Side-chain changes in a nanobody against MazF

The target is the toxin MazF from Lactobacillaceae.

Target sequence: MSKNIATAYVRFVQVSGGKRRPIFILQETEDKVFFFDITTKFKNKAEEIKKHYFEIKEYENTGLKKHSWIDTYRRYSVSKKDTNVKHIGRLSDQDIHRLVKFLRKNAKK

Starting nanobody, numbered sequentially rather than by an antibody scheme: EVQLVESGGGVVQPGGSLRLSCAASGFPLDFYNVYWYRQAAGIERELIASIDFAGFPNYVKSVKGRFTISRDNSENTMYLQMNSLRAEDTGLYYCAKPKNPGSKIPSRADQGNLYWGQGTLVTVSS

The two are predicted to dock like this:
């Protein structure tokens, strides 16, 4: 099965630097990865922002070690020549189905 | 039963446009990353465009800026708008989907796990 959870170095938006963080891969080409961020930082977000955070429920094959959310607010990309993308796991089929419904619900609003 | 049916192919002059359709049945199209491939005579099928289940498109260099992939979830249909057509765009165009939802773009080794349509022929000639 194709792994769609990885870690990658993601640059900060407004300041210099970055950090290696977990990502959920939407698409991967020969030279780029397109993704949503995965985060453990949910509790302190504004309610408007929390509406875009999808809670991952099934962790068995994900490679994630902490309770995590997919931040669906923005799609990001990185060039593979600019960072080492390390594939660590996959989202379960049940969580994929939940994610698709989550995205459909948000798109209708 | 899973089916993918391509249509909209035809004969067009260089610089012209065509819009291909991929009608899907037996599954909801927006659960899957879906793909357009093309095959010129004597060449293996090549991926040219994809759209993921979140709705984001991707293109290979040779078609980027000329082709646009889109999806209409209410019609369960994917489209490929092809503009500024060139002779090298001639070929049989296929839509494809992976077996499992959430699969990323398949490697060459994974192409055996795709469901394919029958193809629609595009001929670009003067």

All structures and binding outcomes here were computed, and none was measured in an assay.

Step 1. Ile105→Pro, in the binder's CDR3, lowered predicted affinity relative to the starting design, which remained the parent, or best design so far. Ile105 had rested against target Glu28. The variant could not be placed reliably, so any lost packing or strain from proline's rigid backbone is an inference.

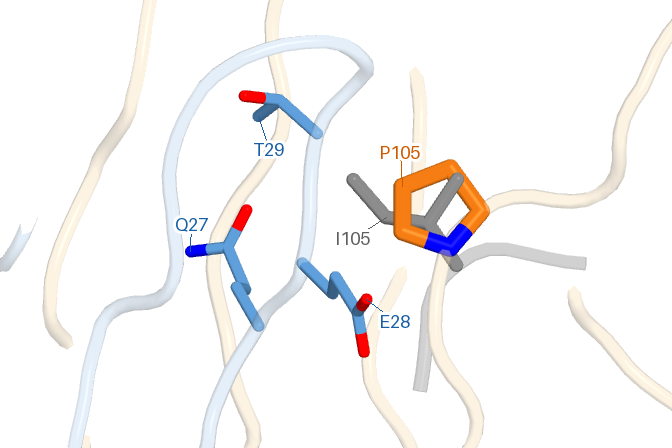
Ile105→Pro near target Gln27, Glu28 and Thr29, with the old side chain gray, the new one orange and target residues blue. Dashes in these pictures mark polar contacts in a single prediction; the text goes by what most predictions agree on, which may be fewer bonds.

Step 2. With Asp52→Tyr/Asn58→Gln in CDR2, computed binding went down sharply. Asp52 had touched target Leu26 and Gln27, while Asn58 met target Phe34. Both replacements are larger and may have crowded these strand residues, but no dependable pose emerged, and the pair did not reveal which change mattered.

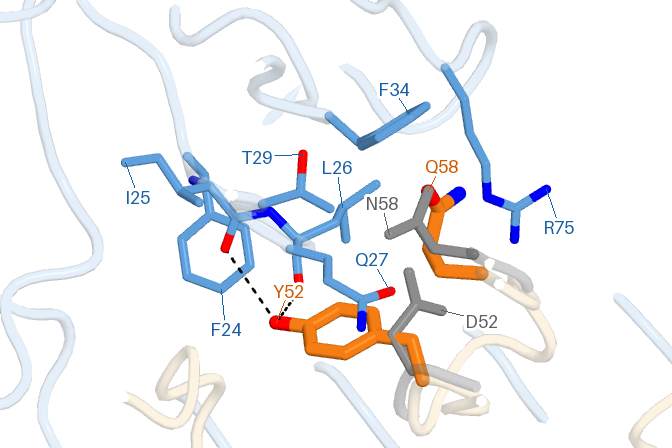
Asp52→Tyr/Asn58→Gln beside target Leu26, Gln27 and Phe34.

Step 3. Asp52→Asn alone was predicted to be very damaging, and left the binding geometry uncertain. Asparagine is about the size of aspartate, but is neutral and replaces a hydrogen-bond acceptor with a donor. This suggested that the carboxylate itself mattered beside target Leu26 and Gln27.

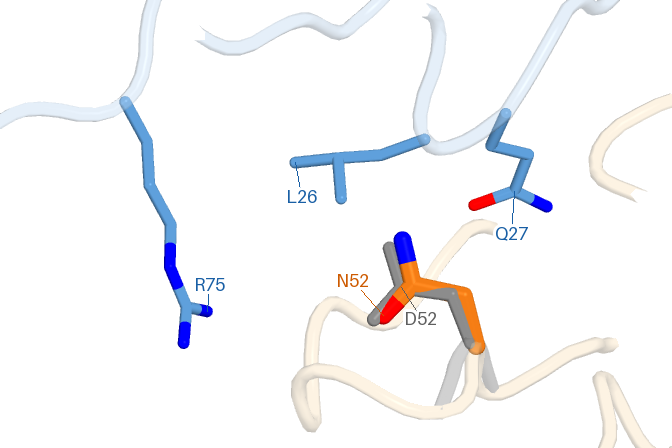
Asp52→Asn with target Leu26, Gln27 and Arg75.

Step 4. Pro28→Glu/Pro57→Tyr was predicted to be tolerated, with binding about unchanged, and the parent was retained. Binder position 28, in CDR1, made no lasting contact in either form, and position 57 only grazed target Arg75. A new hydrogen bond from binder Asn58 to target Gln27 brought no evident net benefit.

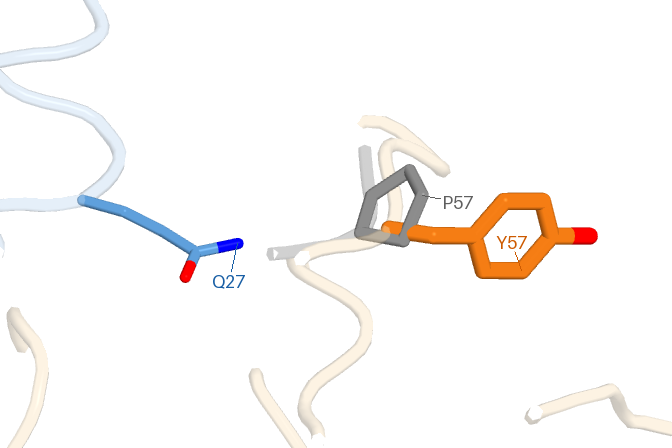
Pro57→Tyr shown with target Gln27.

Step 5. Phe56→Pro/Gly102→Ile gave much lower predicted affinity and no trustworthy pose. In CDR2, Phe56 had lain against target Leu26, Phe36 and Arg75, with its backbone hydrogen-bonded to target Gln27. Gly102, in CDR3, had only brushed target Asn4. Losing the aromatic ring seemed the likelier cause, although replacing a flexible glycine could also have disturbed its loop.

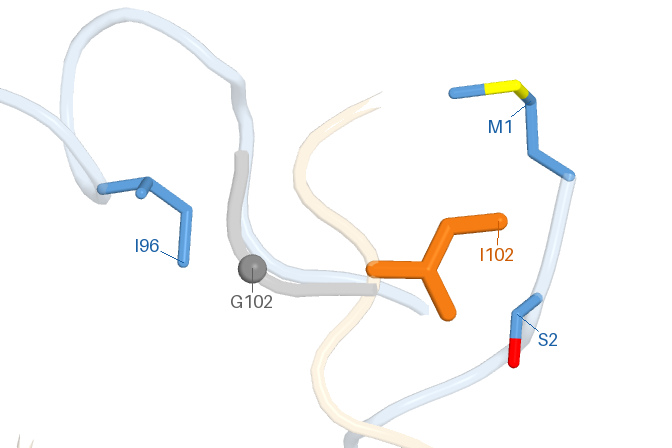
Gly102→Ile laid onto the parent's pose, near target Met1, Ser2 and Ile96.

Step 6. The Phe56→Asp variant was predicted to bind far more weakly. Its position on the target was unresolved, but the parent's contacts suggested a reason. A short, charged side chain would poorly replace a ring covering target Leu26 and Phe36, even with the target's positive Arg75 nearby.

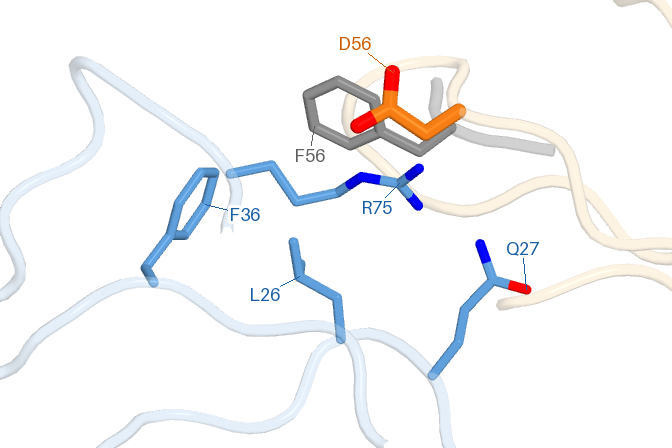
Phe56→Asp overlaid on the parent's pose, with target Leu26, Gln27, Phe36 and Arg75.

Step 7. Phe53→Pro was expected to hurt greatly, and yielded no reliable complex. This CDR2 ring had reached a hydrophobic patch formed by target Phe24 and Leu26 on a strand and Leu99, Val100 and Leu103 on a helix. Proline probably covered that patch poorly and may have distorted the loop.

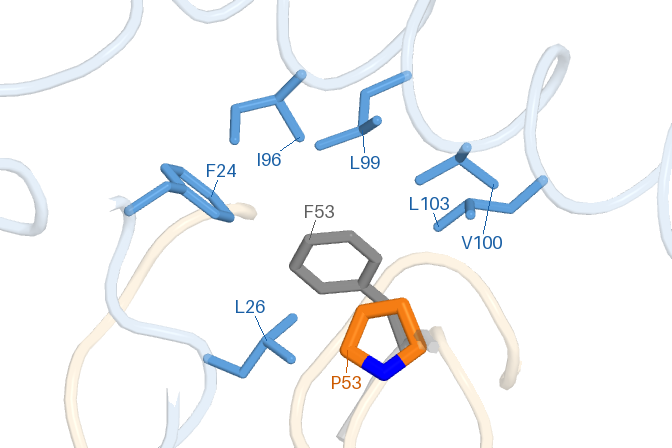
Phe53→Pro placed on the parent's pose, among target Phe24, Leu26, Leu99, Val100 and Leu103.

Step 8. Lys104→Val, in CDR3, made predicted affinity much higher, and this variant became the parent. Lysine had formed a salt bridge with target Glu28. Valine instead nestled against target Ile25, Gln27 and Glu28 and made a backbone hydrogen bond to target Ser2, while binder Ile105 lost its contact with Glu28. Salt bridges often yield little because both charges must shed water, so broader packing plausibly outweighed the loss.

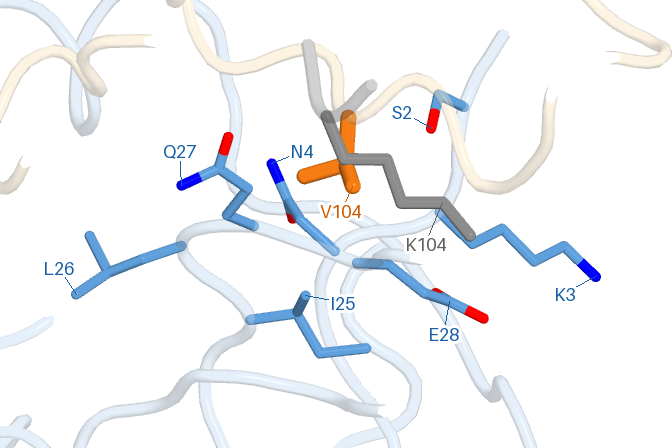
Lys104→Val with target Ser2, Ile25, Gln27 and Glu28.

Step 9. Computed binding went down with Ala54→Trp/Ser103→Ala. Tryptophan pressed against target Phe36 and Leu103, Ala103 against target Ser2, and binder Asn58 reached target Thr29. However, binder Phe56 lost contact with target Leu26, and binder Val104 lost its hydrogen bond to target Ser2. The added contacts may have displaced more useful ones.

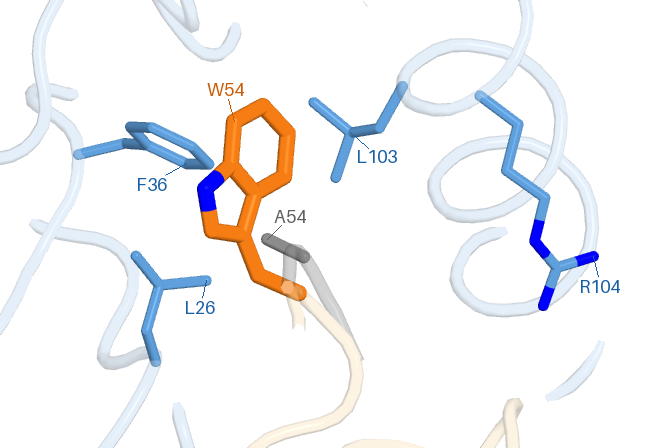
Ala54→Trp beside target Leu26, Phe36, Leu103 and Arg104.

Step 10. Ala54→Asp was predicted to be severely damaging, with no well-defined pose. In the parent, this CDR2 alanine had sat just within reach of target Leu26, Phe36 and Leu103. A carboxylate among those nonpolar residues would probably lose water without gaining a polar partner.

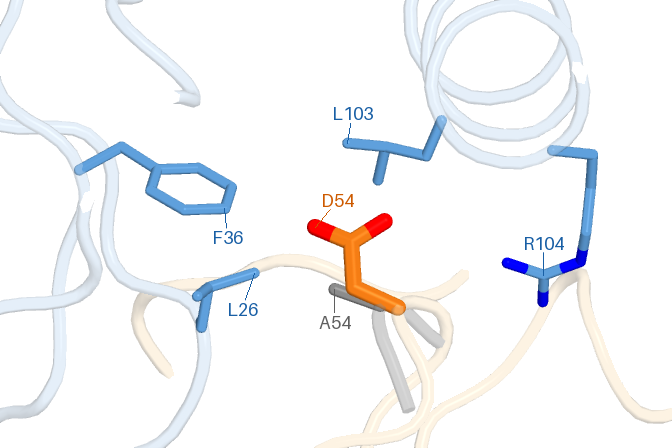
Ala54→Asp superimposed on the parent's pose, near target Leu26, Phe36 and Leu103.

Step 11. Phe31→Val/Val104→Pro was predicted to bind more tightly, and both changes passed into the new parent. In CDR1, Val31 kept the contacts with target His97 and Val100 and added Ile96, while binder Asp30 also reached Val100. Pro104 touched target Lys3, Asn4, Ile25 and Gln27, exchanging the hydrogen bond to target Ser2 for one between its backbone and that of target Glu28. Either change, or both, could have supplied the gain.

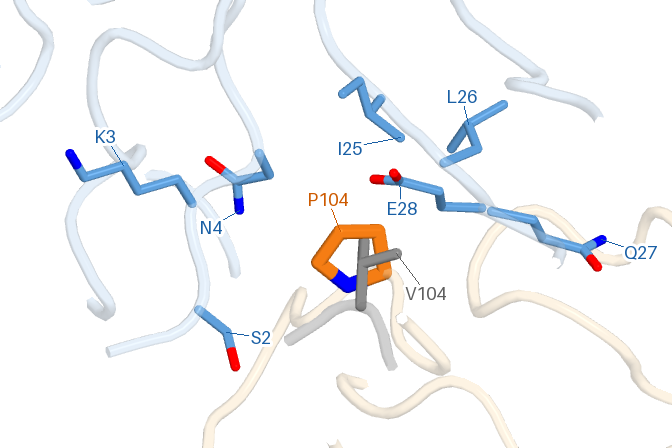
Val104→Pro among target Lys3, Asn4, Ile25, Gln27 and Glu28.

Step 12. Ala54→Trp, now made alone, lowered predicted affinity. Alanine had skimmed target Leu26 and Leu103, whereas tryptophan leaned on both, as well as target Phe36 and Arg75. These contacts did not explain the decline, though the large ring may have been awkward to accommodate.

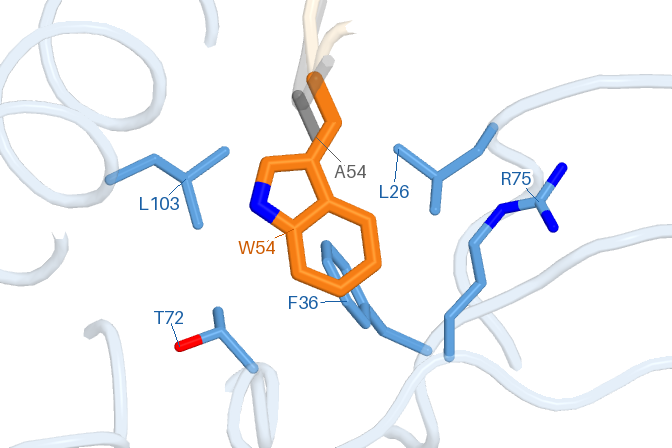
Ala54→Trp with target Leu26, Phe36, Arg75 and Leu103.

Step 13. Asn33→Ser, in CDR1, was expected to hurt. Asparagine had hydrogen-bonded to the backbone of target Leu26, which the shorter serine scarcely reached. Binder Ile105 gained contact with target Gln27, but binder Val31, Asn58 and Pro104 lost target Ile96, Phe34 and Gln27, respectively. Asn33 may therefore have helped to seat several loops.

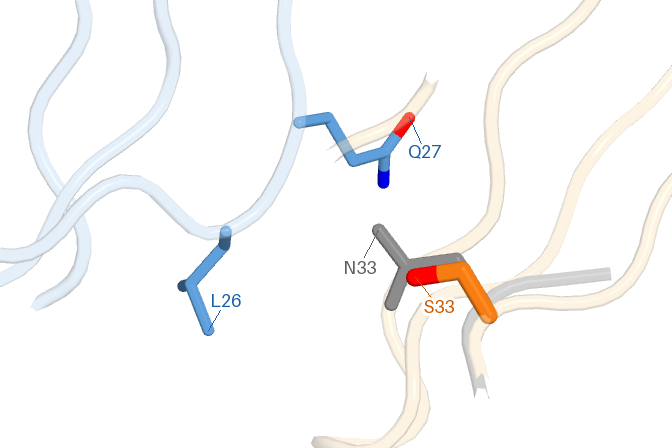
Asn33→Ser next to target Leu26 and Gln27.

Step 14. After Val31→Gln/Asn33→Thr, computed binding fell steeply. Gln31 hydrogen-bonded to target His97 but gave up Ile96, and binder Asp30 shifted its packing from target Val100 to Arg104. Thr33 preserved the bond to the target's Leu26 backbone and touched Gln27. These modest differences did not account for so large a drop, and neither change was tested alone.

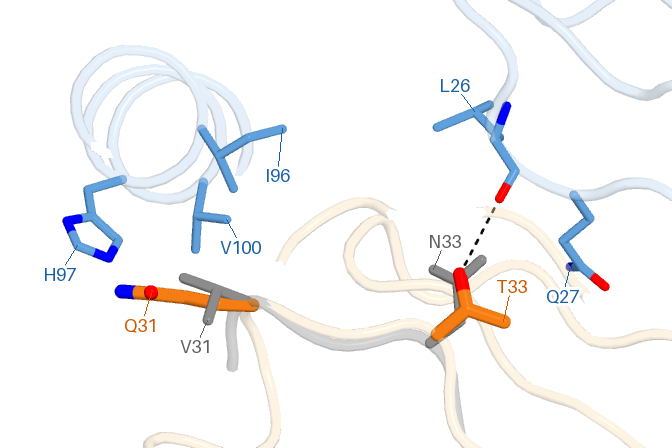
Val31→Gln/Asn33→Thr with target Leu26, Gln27, Ile96, His97 and Val100.

Step 15. Asn33→Met/Asn58→Met was predicted to bind much more weakly. Met58 retained contact with target Phe34 and added Thr29. Met33 lay against target Gln27 but lacked the hydrogen bond to the Leu26 backbone. Leaving that backbone group without its partner was a plausible cost, although Met58 may have contributed.

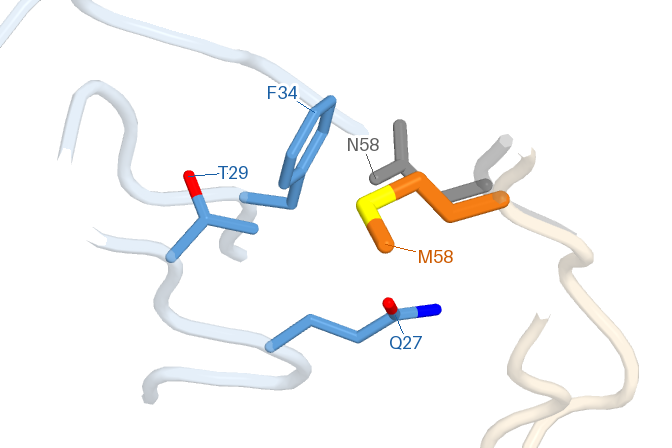
Asn58→Met near target Gln27, Thr29 and Phe34.

Step 16. Asp52→Pro brought far lower predicted affinity. Proline still touched target Gln27, but lost aspartate's hydrogen bond to it and the contact with target Leu26. Neighbouring binder Phe53 came away from target Leu26 and Leu103, suggesting a disturbed CDR2. A new contact between binder Asn100 and target Arg90 did not compensate.

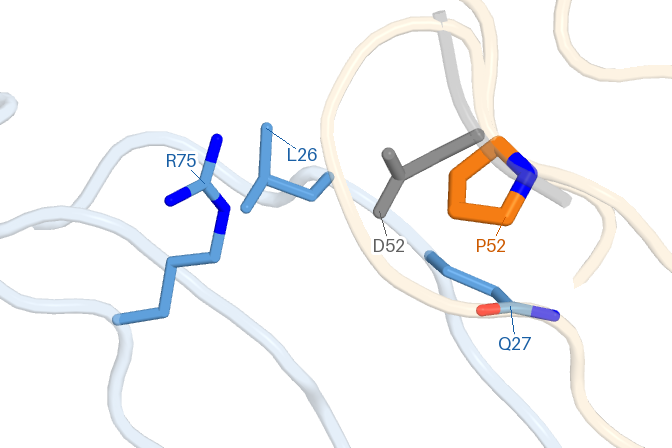
Asp52→Pro beside target Leu26, Gln27 and Arg75.

Step 17. Val31→Tyr was predicted to be damaging. Tyrosine met target His97 and Val100 but missed Ile96, and binder Asp30 lost its contact with Val100. This resembled the earlier arrangement with Phe31, suggesting that compact valine suited the helix surface better than an aromatic ring.

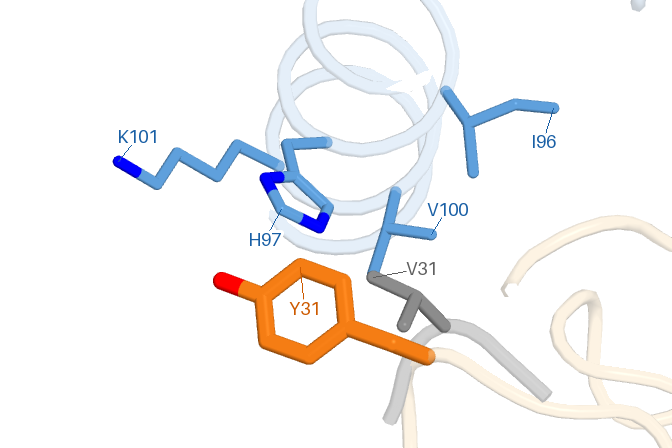
Val31→Tyr against target Ile96, His97, Val100 and Lys101.

Step 18. With Phe53→Ile, computed binding went up, and the change was kept. Isoleucine held on to target Phe24 and Val100 but not Leu26, Leu99 or Leu103. Binder Ala54 gained target Phe36 and binder Ile105 regained target Glu28, while binder Val31 lost target Ile96 and binder Asp52 lost its bond and packing with target Gln27. The contacts gave no clear explanation, but a smaller hydrophobic residue without proline's backbone restriction may have let the loops settle better.

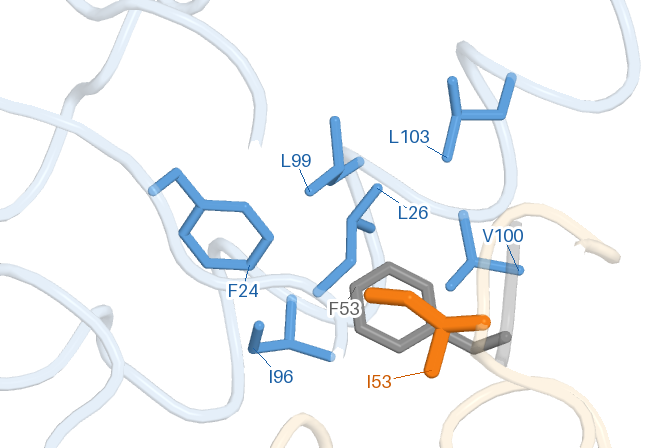
Phe53→Ile among target Phe24, Leu26, Leu99, Val100 and Leu103.

The best design overall carried Phe31→Val/Phe53→Ile/Lys104→Pro. Its interface was modelled with confidence, and its predicted affinity was much higher than that of the start.

Final sequence: EVQLVESGGGVVQPGGSLRLSCAASGFPLDVYNVYWYRQAAGIERELIASIDIAGFPNYVKSVKGRFTISRDNSENTMYLQMNSLRAEDTGLYYCAKPKNPGSPIPSRADQGNLYWGQGTLVTVSS

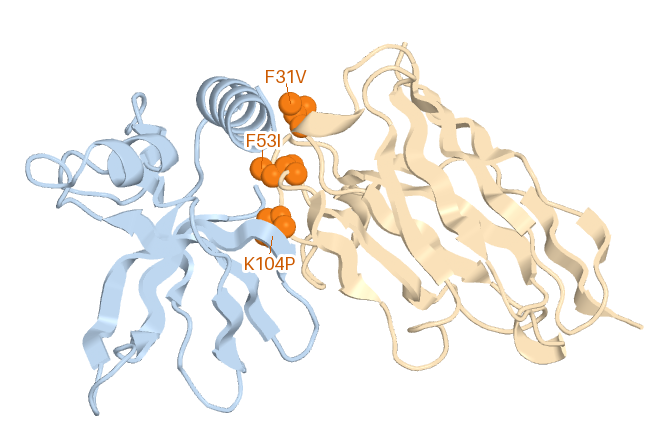
The final complex, with the target pale blue, the binder pale orange and side chains that differ from the start as orange spheres.

For this target, the predictions favor compact nonpolar side chains at three binder positions. Valine or proline suits position 104, beside the target's N-terminus, Ile25 and Gln27, better than a salt-bridging lysine. Isoleucine suits position 53, against target Phe24 and Val100. Valine appears to suit position 31, against target His97 and Val100, although it arrived alongside another change.

Around these, the predictions favor keeping the binder's aromatic Phe56 over target Leu26 and Arg75, Asn33 bonded to the Leu26 backbone, aspartate at 52, a small alanine at 54 and isoleucine at 105. The salt bridge from binder Asp30 to target Arg104 and the hydrogen bond from binder Ser50 to target Gln27 were present at both start and finish, but were never tested. The predictions argue against negative charge at binder positions 54 and 56, bulky rings at 31 and 54, and proline at 52, 53 and 105. Extra contacts alone were no guarantee of tighter predicted binding.